A minibinder against an ArsR/SmtB family transcription factor

Sequence of the target, an ArsR/SmtB family transcription factor from Gammaproteobacteria: MSLPTSESLCSPQLFFKALAEPTRLKIILLLFKKTELCVCDFTQVFAMEQPRISRYLAELKGFDLIVGERRGKWVYYRLNINAGDWRYDVIQTTLAQQADFIKTELATLLSADNCC

Sequence of the starting binder: GNEEEEEKEREISVLMTVLIAAARILMRIAEKSGIDDEEAMKELLEIIEDYLESIIEIMEEEQ

Folding the sequences together gives this model.
């Protein structure tokens, strides 16, 4: 697809596909809001076992939308999308219009013990 | 239950917001880059079709 980033490695088709699943979308929105989260933050937020969370994170990493960095025994994740990227604008607009979508998850992060 | 149905509605709503936001932004960029409008729209419609299929699957998941 040569829409609109013929010089970009990012495919609009892949971006839509990556965000077409609600849990993956929540992870992206949470990382946009919180900048950086570790694996255990996600297990607490979604009340999911770590292998299931790791599968979602691996999928997003495969879409090249997040990057992970090991720091001791934990892996920390952040968006692989910078300001100025059209994907950043999409995520920013989505969160601005649908902030309530991650309201419960954000409340859990605020109230939970630091697990990392 | 009612909470599960409300969450599904929120999921569909946010997925539609992503679709609308992304489509508007991509068409604006295509216009500024000189890409033919018909070509850009054709490619975008294929992406939208696949995306909407995902939304339909969410609506049917609790059958």
């Amino acid at each position: 697809m040569s829409l609109p980033t013929s010089e970009s490695l990012c495919s609009p088709q892949l971006f839509f596909k990556a965000l077409a699943e609600p849990t993956r979308l929540k992870i992206i929105l949470l990382l946009f809001k919180k900048t950086e989260l570790c694996v255990c933050d996600f297990t607490q937020v979604f009340a999911m076992e770590q292998p299931r969370i790791s599968r979602y994170l691996a999928e997003l990493k495969g879409f090249d939308l997040i990057v992970g960095e090991r720091r001791g025994k934990w892996v920390y994740y952040r968006l692989n999308i910078n300001a100025g990227d059209w994907r950043y604008d999409v995520i920013q607009t989505t969160l601005a219009q649908q902030a309530d979508f991650i309201k419960t998850e954000l409340a859990t992060l605020l109230s939970a013990d630091n697990c990392c | 239950g009612n909470e599960e149905e409300e969450e599904k509605e929120r999921e569909i709503s946010v997925l539609m917001t992503v679709l609308i936001a992304a489509a508007r932004i991509l068409m604006r960029i295509a216009e500024k880059s000189g890409i033919d409008d018909e070509e850009a729209m054709k490619e975008l419609l294929e992406i939208i079709e696949d995306y909407l299929e995902s939304i339909i699957e969410i609506m049917e998941e609790e059958q």

All structures and binding outcomes described here were predicted by computation, and none was checked by measurement.

The first design made three changes in the binder's first helix, Ser13→Ala/Ala21→Leu/Ala23→Gly. Ser13 had formed a hydrogen bond with target Gln98, Ala21 had rested against target Thr93, and Ala23 had grazed target Phe16. Predicted binding was stronger, and this design became the baseline. Leu21 reached target Val90 as well as Thr93, while Ala13 gave up the hydrogen bond and Gly23 had no consistent partner. The binder also shifted, bringing its Arg10, Val18 and Glu46 to target Asp100, Phe16 and Gln13, respectively, at the cost of some contacts made by its Thr17, Val18 and Leu19. The larger nonpolar side chain at position 21 may have helped, but this design alone could not separate the changes.

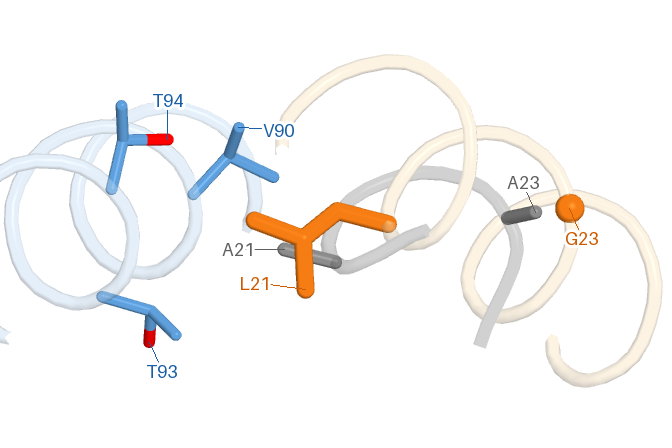
Ala21→Leu/Ala23→Gly with target Val90, Thr93 and Thr94, showing old side chains in gray, new ones in orange and target residues in blue. These views use one predicted model apiece and draw its polar contacts as dashes; only those that persist from model to model count as bonds in the text.

Ile29→Phe replaced a first-helix residue that only brushed target Pro12. Predicted affinity stayed about the same, and the change was not kept. The ring lay against target Pro12 and Trp86, so added contact did not by itself make a better design.

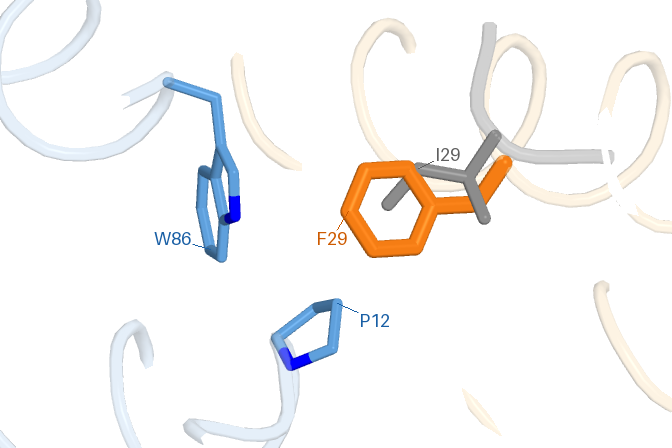
Ile29→Phe with target Pro12 and Trp86.

In the second helix, Tyr51→Thr replaced a residue that lay against target Phe16 and Ala20 and hydrogen-bonded to the Phe16 backbone. The change was predicted to weaken binding greatly. Threonine scarcely reached either partner, and binder Val18 lost contact with target Thr94. A short, branched side chain probably could not cover the nonpolar surface that the ring had covered.

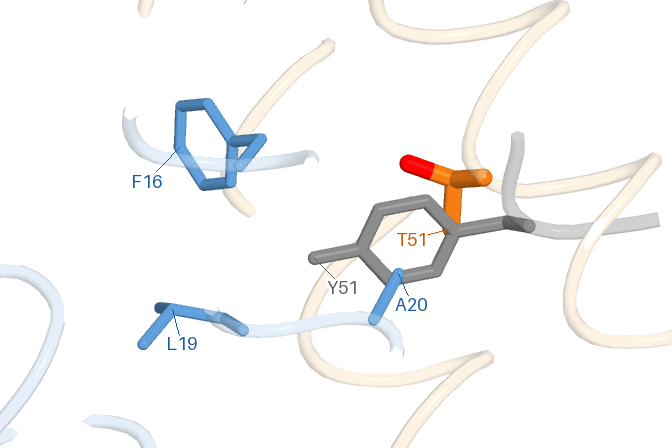
Tyr51→Thr with target Phe16, Leu19 and Ala20.

Glu43→Gln removed the charge from a second-helix residue in faint contact with target Pro12 and Gln13. It was predicted to be tolerated, without benefit, and the baseline stood. Gln43 settled against target Gln13, and the result suggested that the negative charge mattered little here.

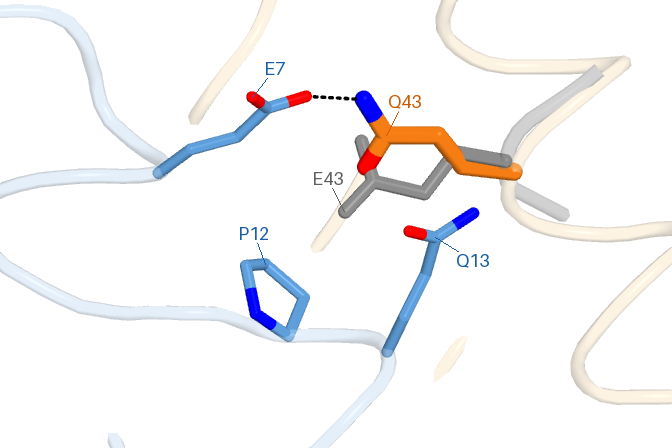
Glu43→Gln with target Glu7, Pro12 and Gln13.

Tyr51→Phe took the hydroxyl off the ring that met target Phe16 and Ala20. Predicted binding was essentially unchanged, and tyrosine was retained. Phe51 lost the hydrogen bond to the target backbone but kept both nonpolar contacts. Set beside the threonine design, this implied that the ring supplied most of the value of the position.

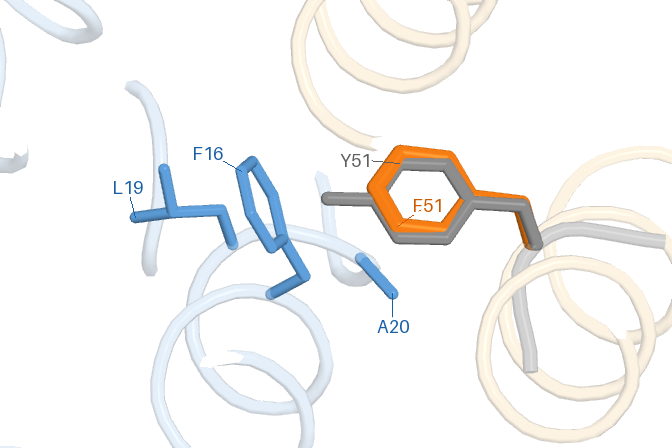
Tyr51→Phe with target Phe16, Leu19 and Ala20.

Val18→Ala shortened a side chain in the middle of the first helix that touched target Phe16, Leu19 and Thr94. Predicted affinity decreased sharply. The binder could not be placed on the target with confidence, so no new contacts could be assigned. The methyl groups of valine probably filled a hydrophobic space that alanine left open.

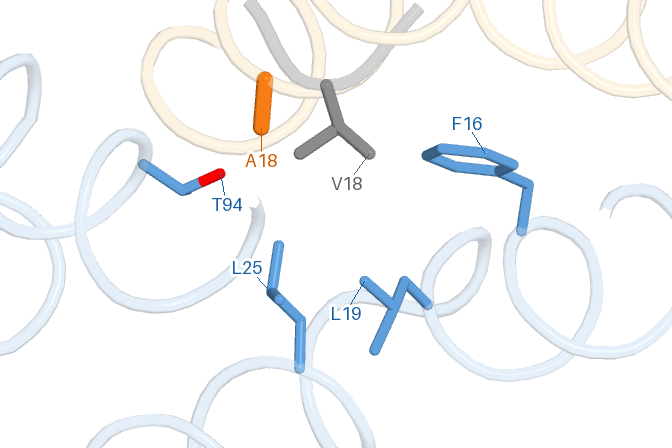
Val18→Ala, laid onto the baseline pose, with target Phe16, Leu19, Leu25 and Thr94.

Arg24→Lys/Arg28→Ser/Glu43→Gln altered two first-helix arginines that had no lasting target contact, along with the glutamate that skimmed target Pro12 and Gln13. The design matched the baseline in silico and was not adopted. Lys24 and Ser28 found no regular partners, and Gln43 touched the same pair just as lightly. All three positions appeared peripheral in this pose.

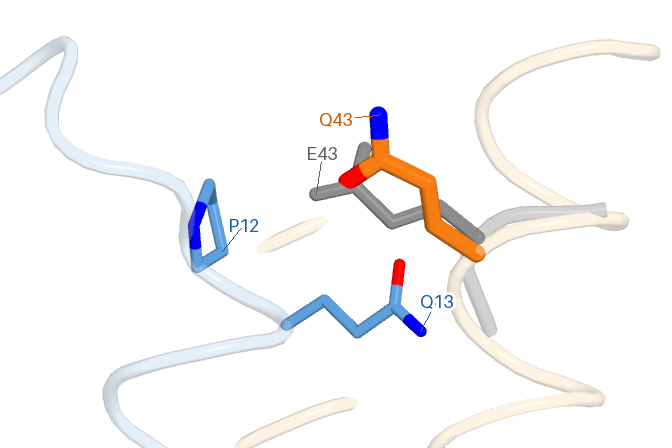
Glu43→Gln with target Pro12 and Gln13.

Near the start of the first helix, Glu7→Arg reversed the charge of a residue that formed a salt bridge with target Lys26. Predicted affinity held roughly level, and glutamate stayed. Arg7 made no persistent contact with the target. The bridge was evidently worth little, as is common for surface ion pairs, whose charges are also well satisfied by water.

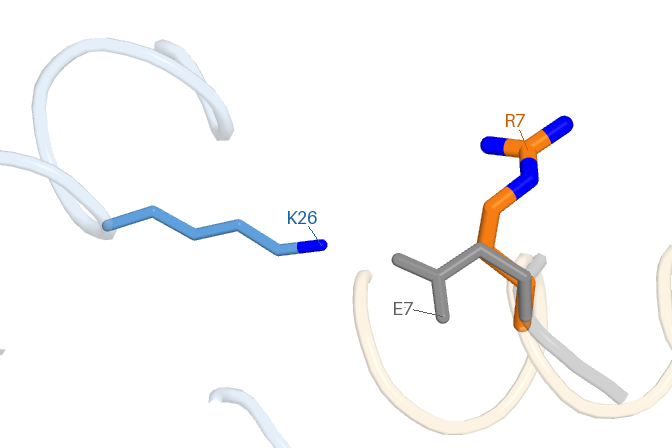
Glu7→Arg with target Lys26.

Leu15→Phe/Ile25→Val/Ile58→Arg involved both helices. Leu15 had touched target Ala20, Ile25 had touched target Trp86 and Val90, and Ile58 had touched target Pro22. The design underperformed in silico by a wide margin. Phe15 spread over target Ala20, Glu21, Pro22 and Leu25, Val25 kept only Trp86, and Arg58 lay against Glu21 and Pro22. Binder Val18 also parted from target Thr94. The extra bulk near target Pro22 may have disturbed the seating of the helices, although no single change could be blamed.

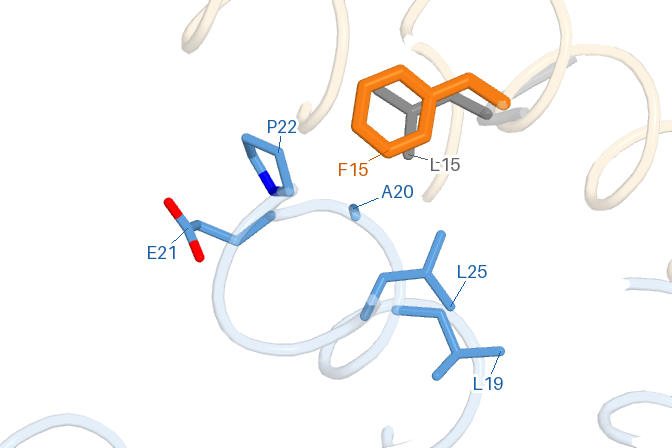
Leu15→Phe with target Leu19, Ala20, Glu21, Pro22 and Leu25.

Leu21→Ala restored the starting residue where leucine spanned target Val90 and Thr93. Predicted binding was much weaker. Ala21 touched only Thr93, and the earlier rearrangement was undone: binder Arg10, Val18 and Glu46 lost their new partners, while the old contacts of Thr17, Val18 and Leu19 returned. Because Ala13 and Gly23 were still present, this design isolated the contribution of Leu21, which seemed to set the position of the whole binder as well as adding local contact.

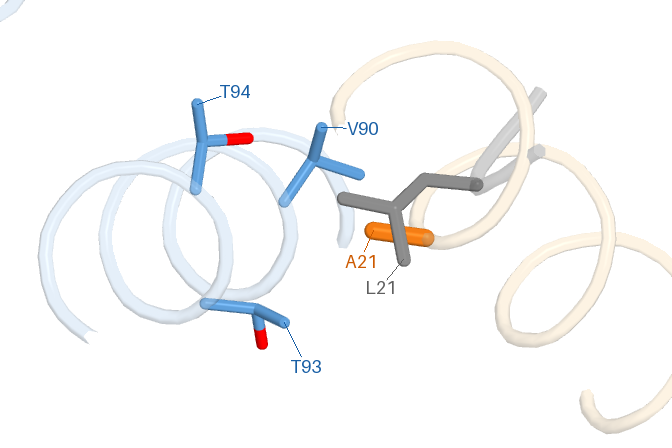
Leu21→Ala with target Val90, Thr93 and Thr94.

Ile47→Val trimmed one carbon from a second-helix residue lying against target Gln13 and Phe16. Predicted affinity increased, and this design became the new baseline. Val47 kept both partners. Elsewhere, binder Ile29, Ile35 and Glu43 all gained contact with target Leu9, while binder Leu21 and Ile25 drew away from target Val90. The local contacts did not explain the gain, but the smaller side chain may have let the target's N-terminal segment settle closer.

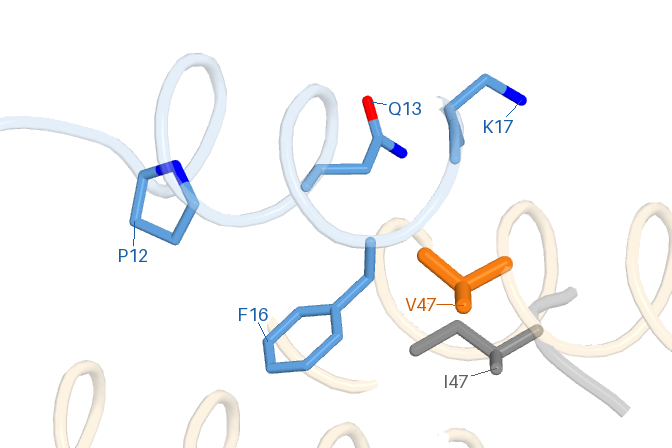
Ile47→Val with target Pro12, Gln13, Phe16 and Lys17.

Val14→Ala shortened a first-helix residue set among target Leu25, Gln98 and Phe101. The change was predicted to be severely damaging. Ala14 retained only Phe101. Binder Val18 picked up target Leu25, but farther away binder Leu26 lost target Pro12 and binder Glu43 lost its hydrogen bonds to target Gln13. An underfilled site here probably shifted the binder enough to loosen distant contacts.

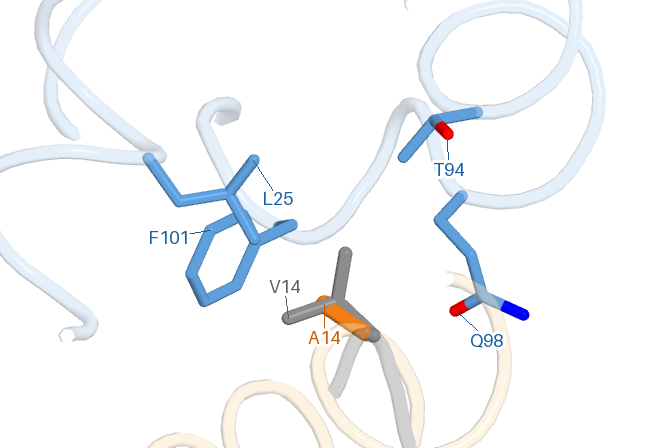
Val14→Ala with target Leu25, Thr94, Gln98 and Phe101.

Ile25→Val/Ser33→Gly/Glu43→Gln changed residues facing the target's N-terminal region. Ile25 had touched target Met1, Leu3, Phe16 and Trp86, Ser33 had hydrogen-bonded to the backbone of target Ser6, and Glu43 had met target Leu9 and bonded to Gln13. The combination was predicted to be tolerated, with no gain, and the baseline was kept. Val25 held Phe16 and Trp86, Gly33 lost its contact, and Gln43 bonded to the Gln13 backbone. Binder Ile29 and Ile35 left target Leu9, while binder Leu21 regained target Val90. Contacts with the N-terminal loop, even those at Leu9, thus appeared dispensable or exchangeable for others.

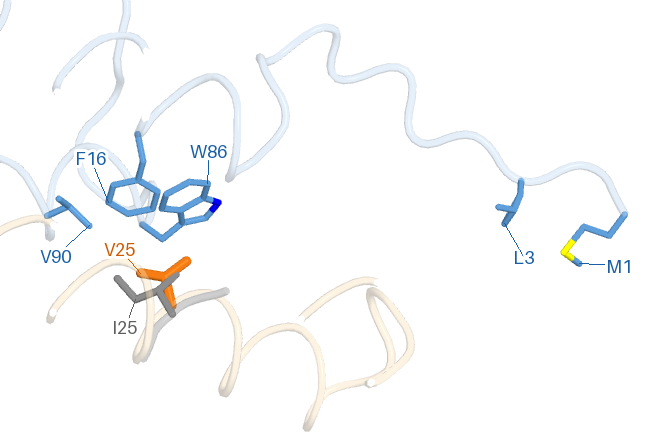
Ile25→Val with target Met1, Leu3, Phe16, Trp86 and Val90.

The next design was Val14→Ala/Ile25→Val/Glu60→Arg. Val14 had sat among target Leu25, Gln98 and Phe101, and Ile25 among target Met1, Leu3, Phe16 and Trp86, whereas Glu60 in the second helix had no regular partner. Predicted binding was far weaker. Ala14 lost Leu25, Val25 lost Met1 and Leu3, and Arg60 stayed clear of the interface. Among other adjustments, binder Ile35 and Glu43 left target Leu9, and binder Glu11 gained a salt bridge to target Lys26. Ala14 was the likeliest cause of the loss, since it had been very costly alone.

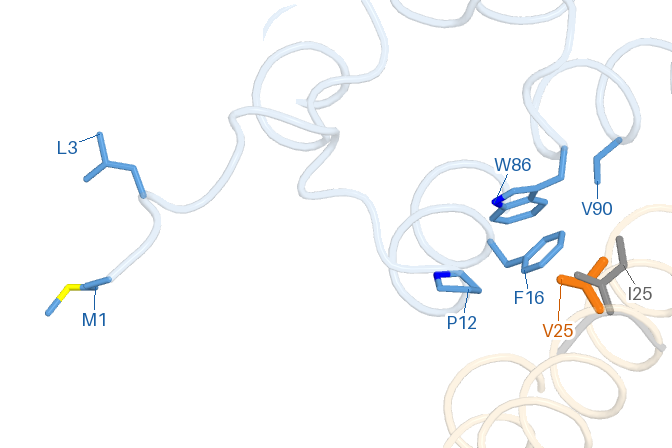
Ile25→Val with target Met1, Leu3, Pro12, Phe16, Trp86 and Val90.

Val18→Tyr placed an aromatic side chain where valine met target Phe16, Leu19 and Thr94. This was predicted to weaken binding greatly, and no reliable bound arrangement emerged. With alanine also strongly disfavored, the site seemed to select for size, leaving too little room for tyrosine and too much for a single methyl group.

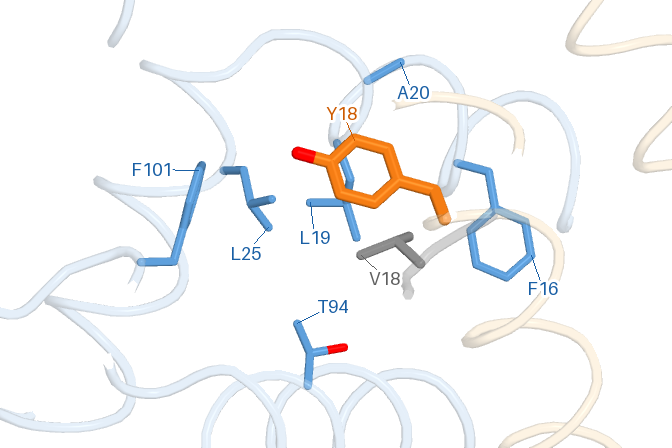
Val18→Tyr with target Phe16, Leu19, Ala20, Leu25, Thr94 and Phe101.

Ala22→Val/Ile29→Asn/Glu43→Gln followed. Ala22 had faced target Phe16 from the first helix, Ile29 had lain among target Leu3, Pro4, Leu9, Pro12 and Trp86, and Glu43 had engaged target Leu9 and Gln13. The design heavily underperformed the baseline in silico. Val22 still touched Phe16, Asn29 kept only Pro12, and Gln43 kept only Gln13. Other losses included the contact of binder Val18 with target Leu19 and the hydrogen bond from binder Glu46 to target Gln13. Since Gln43 had been tolerated before, crowding at position 22 or a polar amide in the hydrophobic surroundings of position 29 seemed more likely responsible, but the two could not be separated.

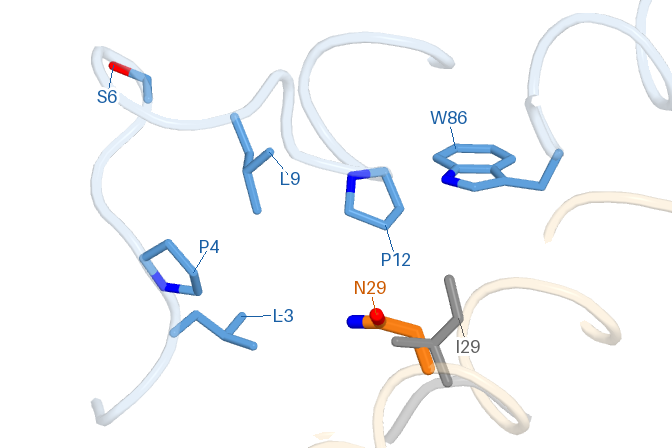
Ile29→Asn with target Leu3, Pro4, Ser6, Leu9, Pro12 and Trp86.

Ser54→Tyr replaced a second-helix residue that hydrogen-bonded to the backbone of target Ala20. Predicted affinity decreased steeply. Tyr54 leaned on target Ala20 and Glu21 without that bond. Binder Ile29, Ile35 and Glu43 all lost target Leu9, although binder Leu21 recovered target Val90. Serine probably suited a close approach to the target backbone, where tyrosine added bulk and held its hydroxyl too far out.

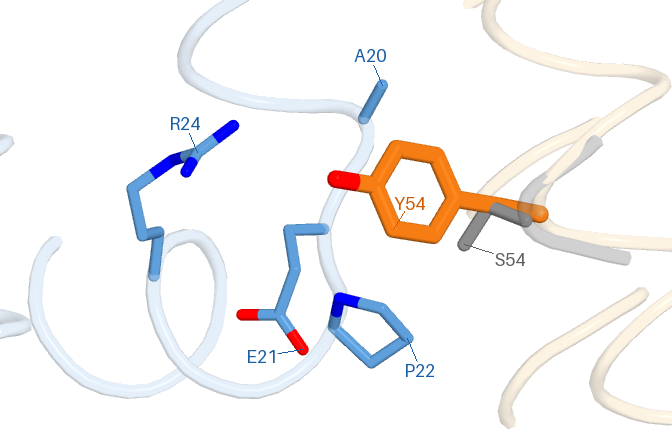
Ser54→Tyr with target Ala20, Glu21, Pro22 and Arg24.

Ala22→Leu enlarged the first-helix residue that faced target Phe16. The change was predicted to be highly damaging, and the modelled complex was too uncertain for its contacts to be read. The helix probably passed so close to the Phe16 ring that only a small side chain fitted, an interpretation consistent with the design containing Val22.

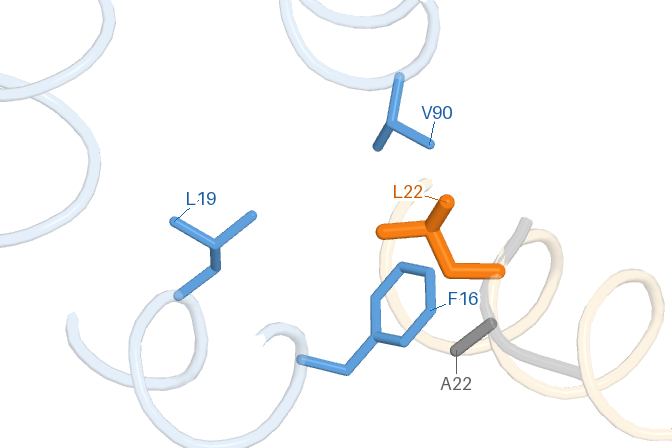
Ala22→Leu, laid onto the baseline pose, with target Phe16, Leu19 and Val90.

The best design overall carried Ser13→Ala/Ala21→Leu/Ala23→Gly/Ile47→Val. Its predicted binding was much stronger than that of the starting binder, and its interface was modelled with confidence.

Sequence of this design: GNEEEEEKEREIAVLMTVLILAGRILMRIAEKSGIDDEEAMKELLEVIEDYLESIIEIMEEEQ

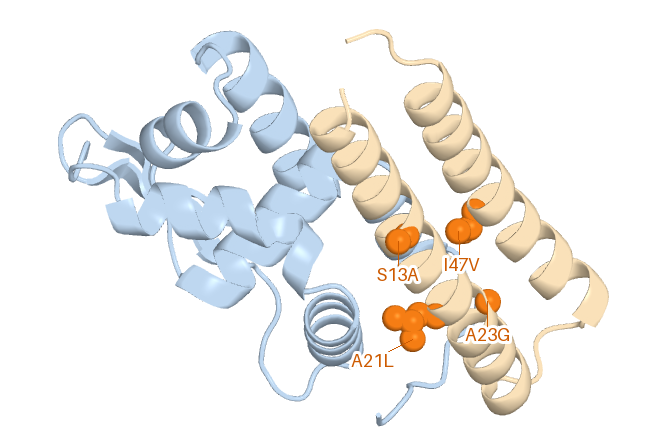
The whole final complex, with the target in pale blue, the binder in pale orange and the side chains that differ from the start as orange spheres.

Against this target, the predictions favored a binder with a nonpolar face of closely matched side-chain sizes. On the first helix, Val14 met target Leu25, Gln98 and Phe101, Val18 met target Phe16, Leu19 and Thr94, Leu21 met target Thr93, and the small Ala22 lay against target Phe16. On the second helix, the predictions preferred valine to isoleucine at position 47, an aromatic ring at 51 over target Phe16 and Ala20, and a small hydrogen-bonding serine at 54 beside the target backbone.

The predictions allowed more freedom at the edges, where the salt bridge of binder Glu7, the charge of binder Glu43 and several contacts with the target's N-terminal loop could be given up at little cost. The changes they disfavored most clearly were shrinking binder positions 14, 18 or 21 to alanine, removing the ring at 51, and placing bulky side chains at 18, 22 or 54.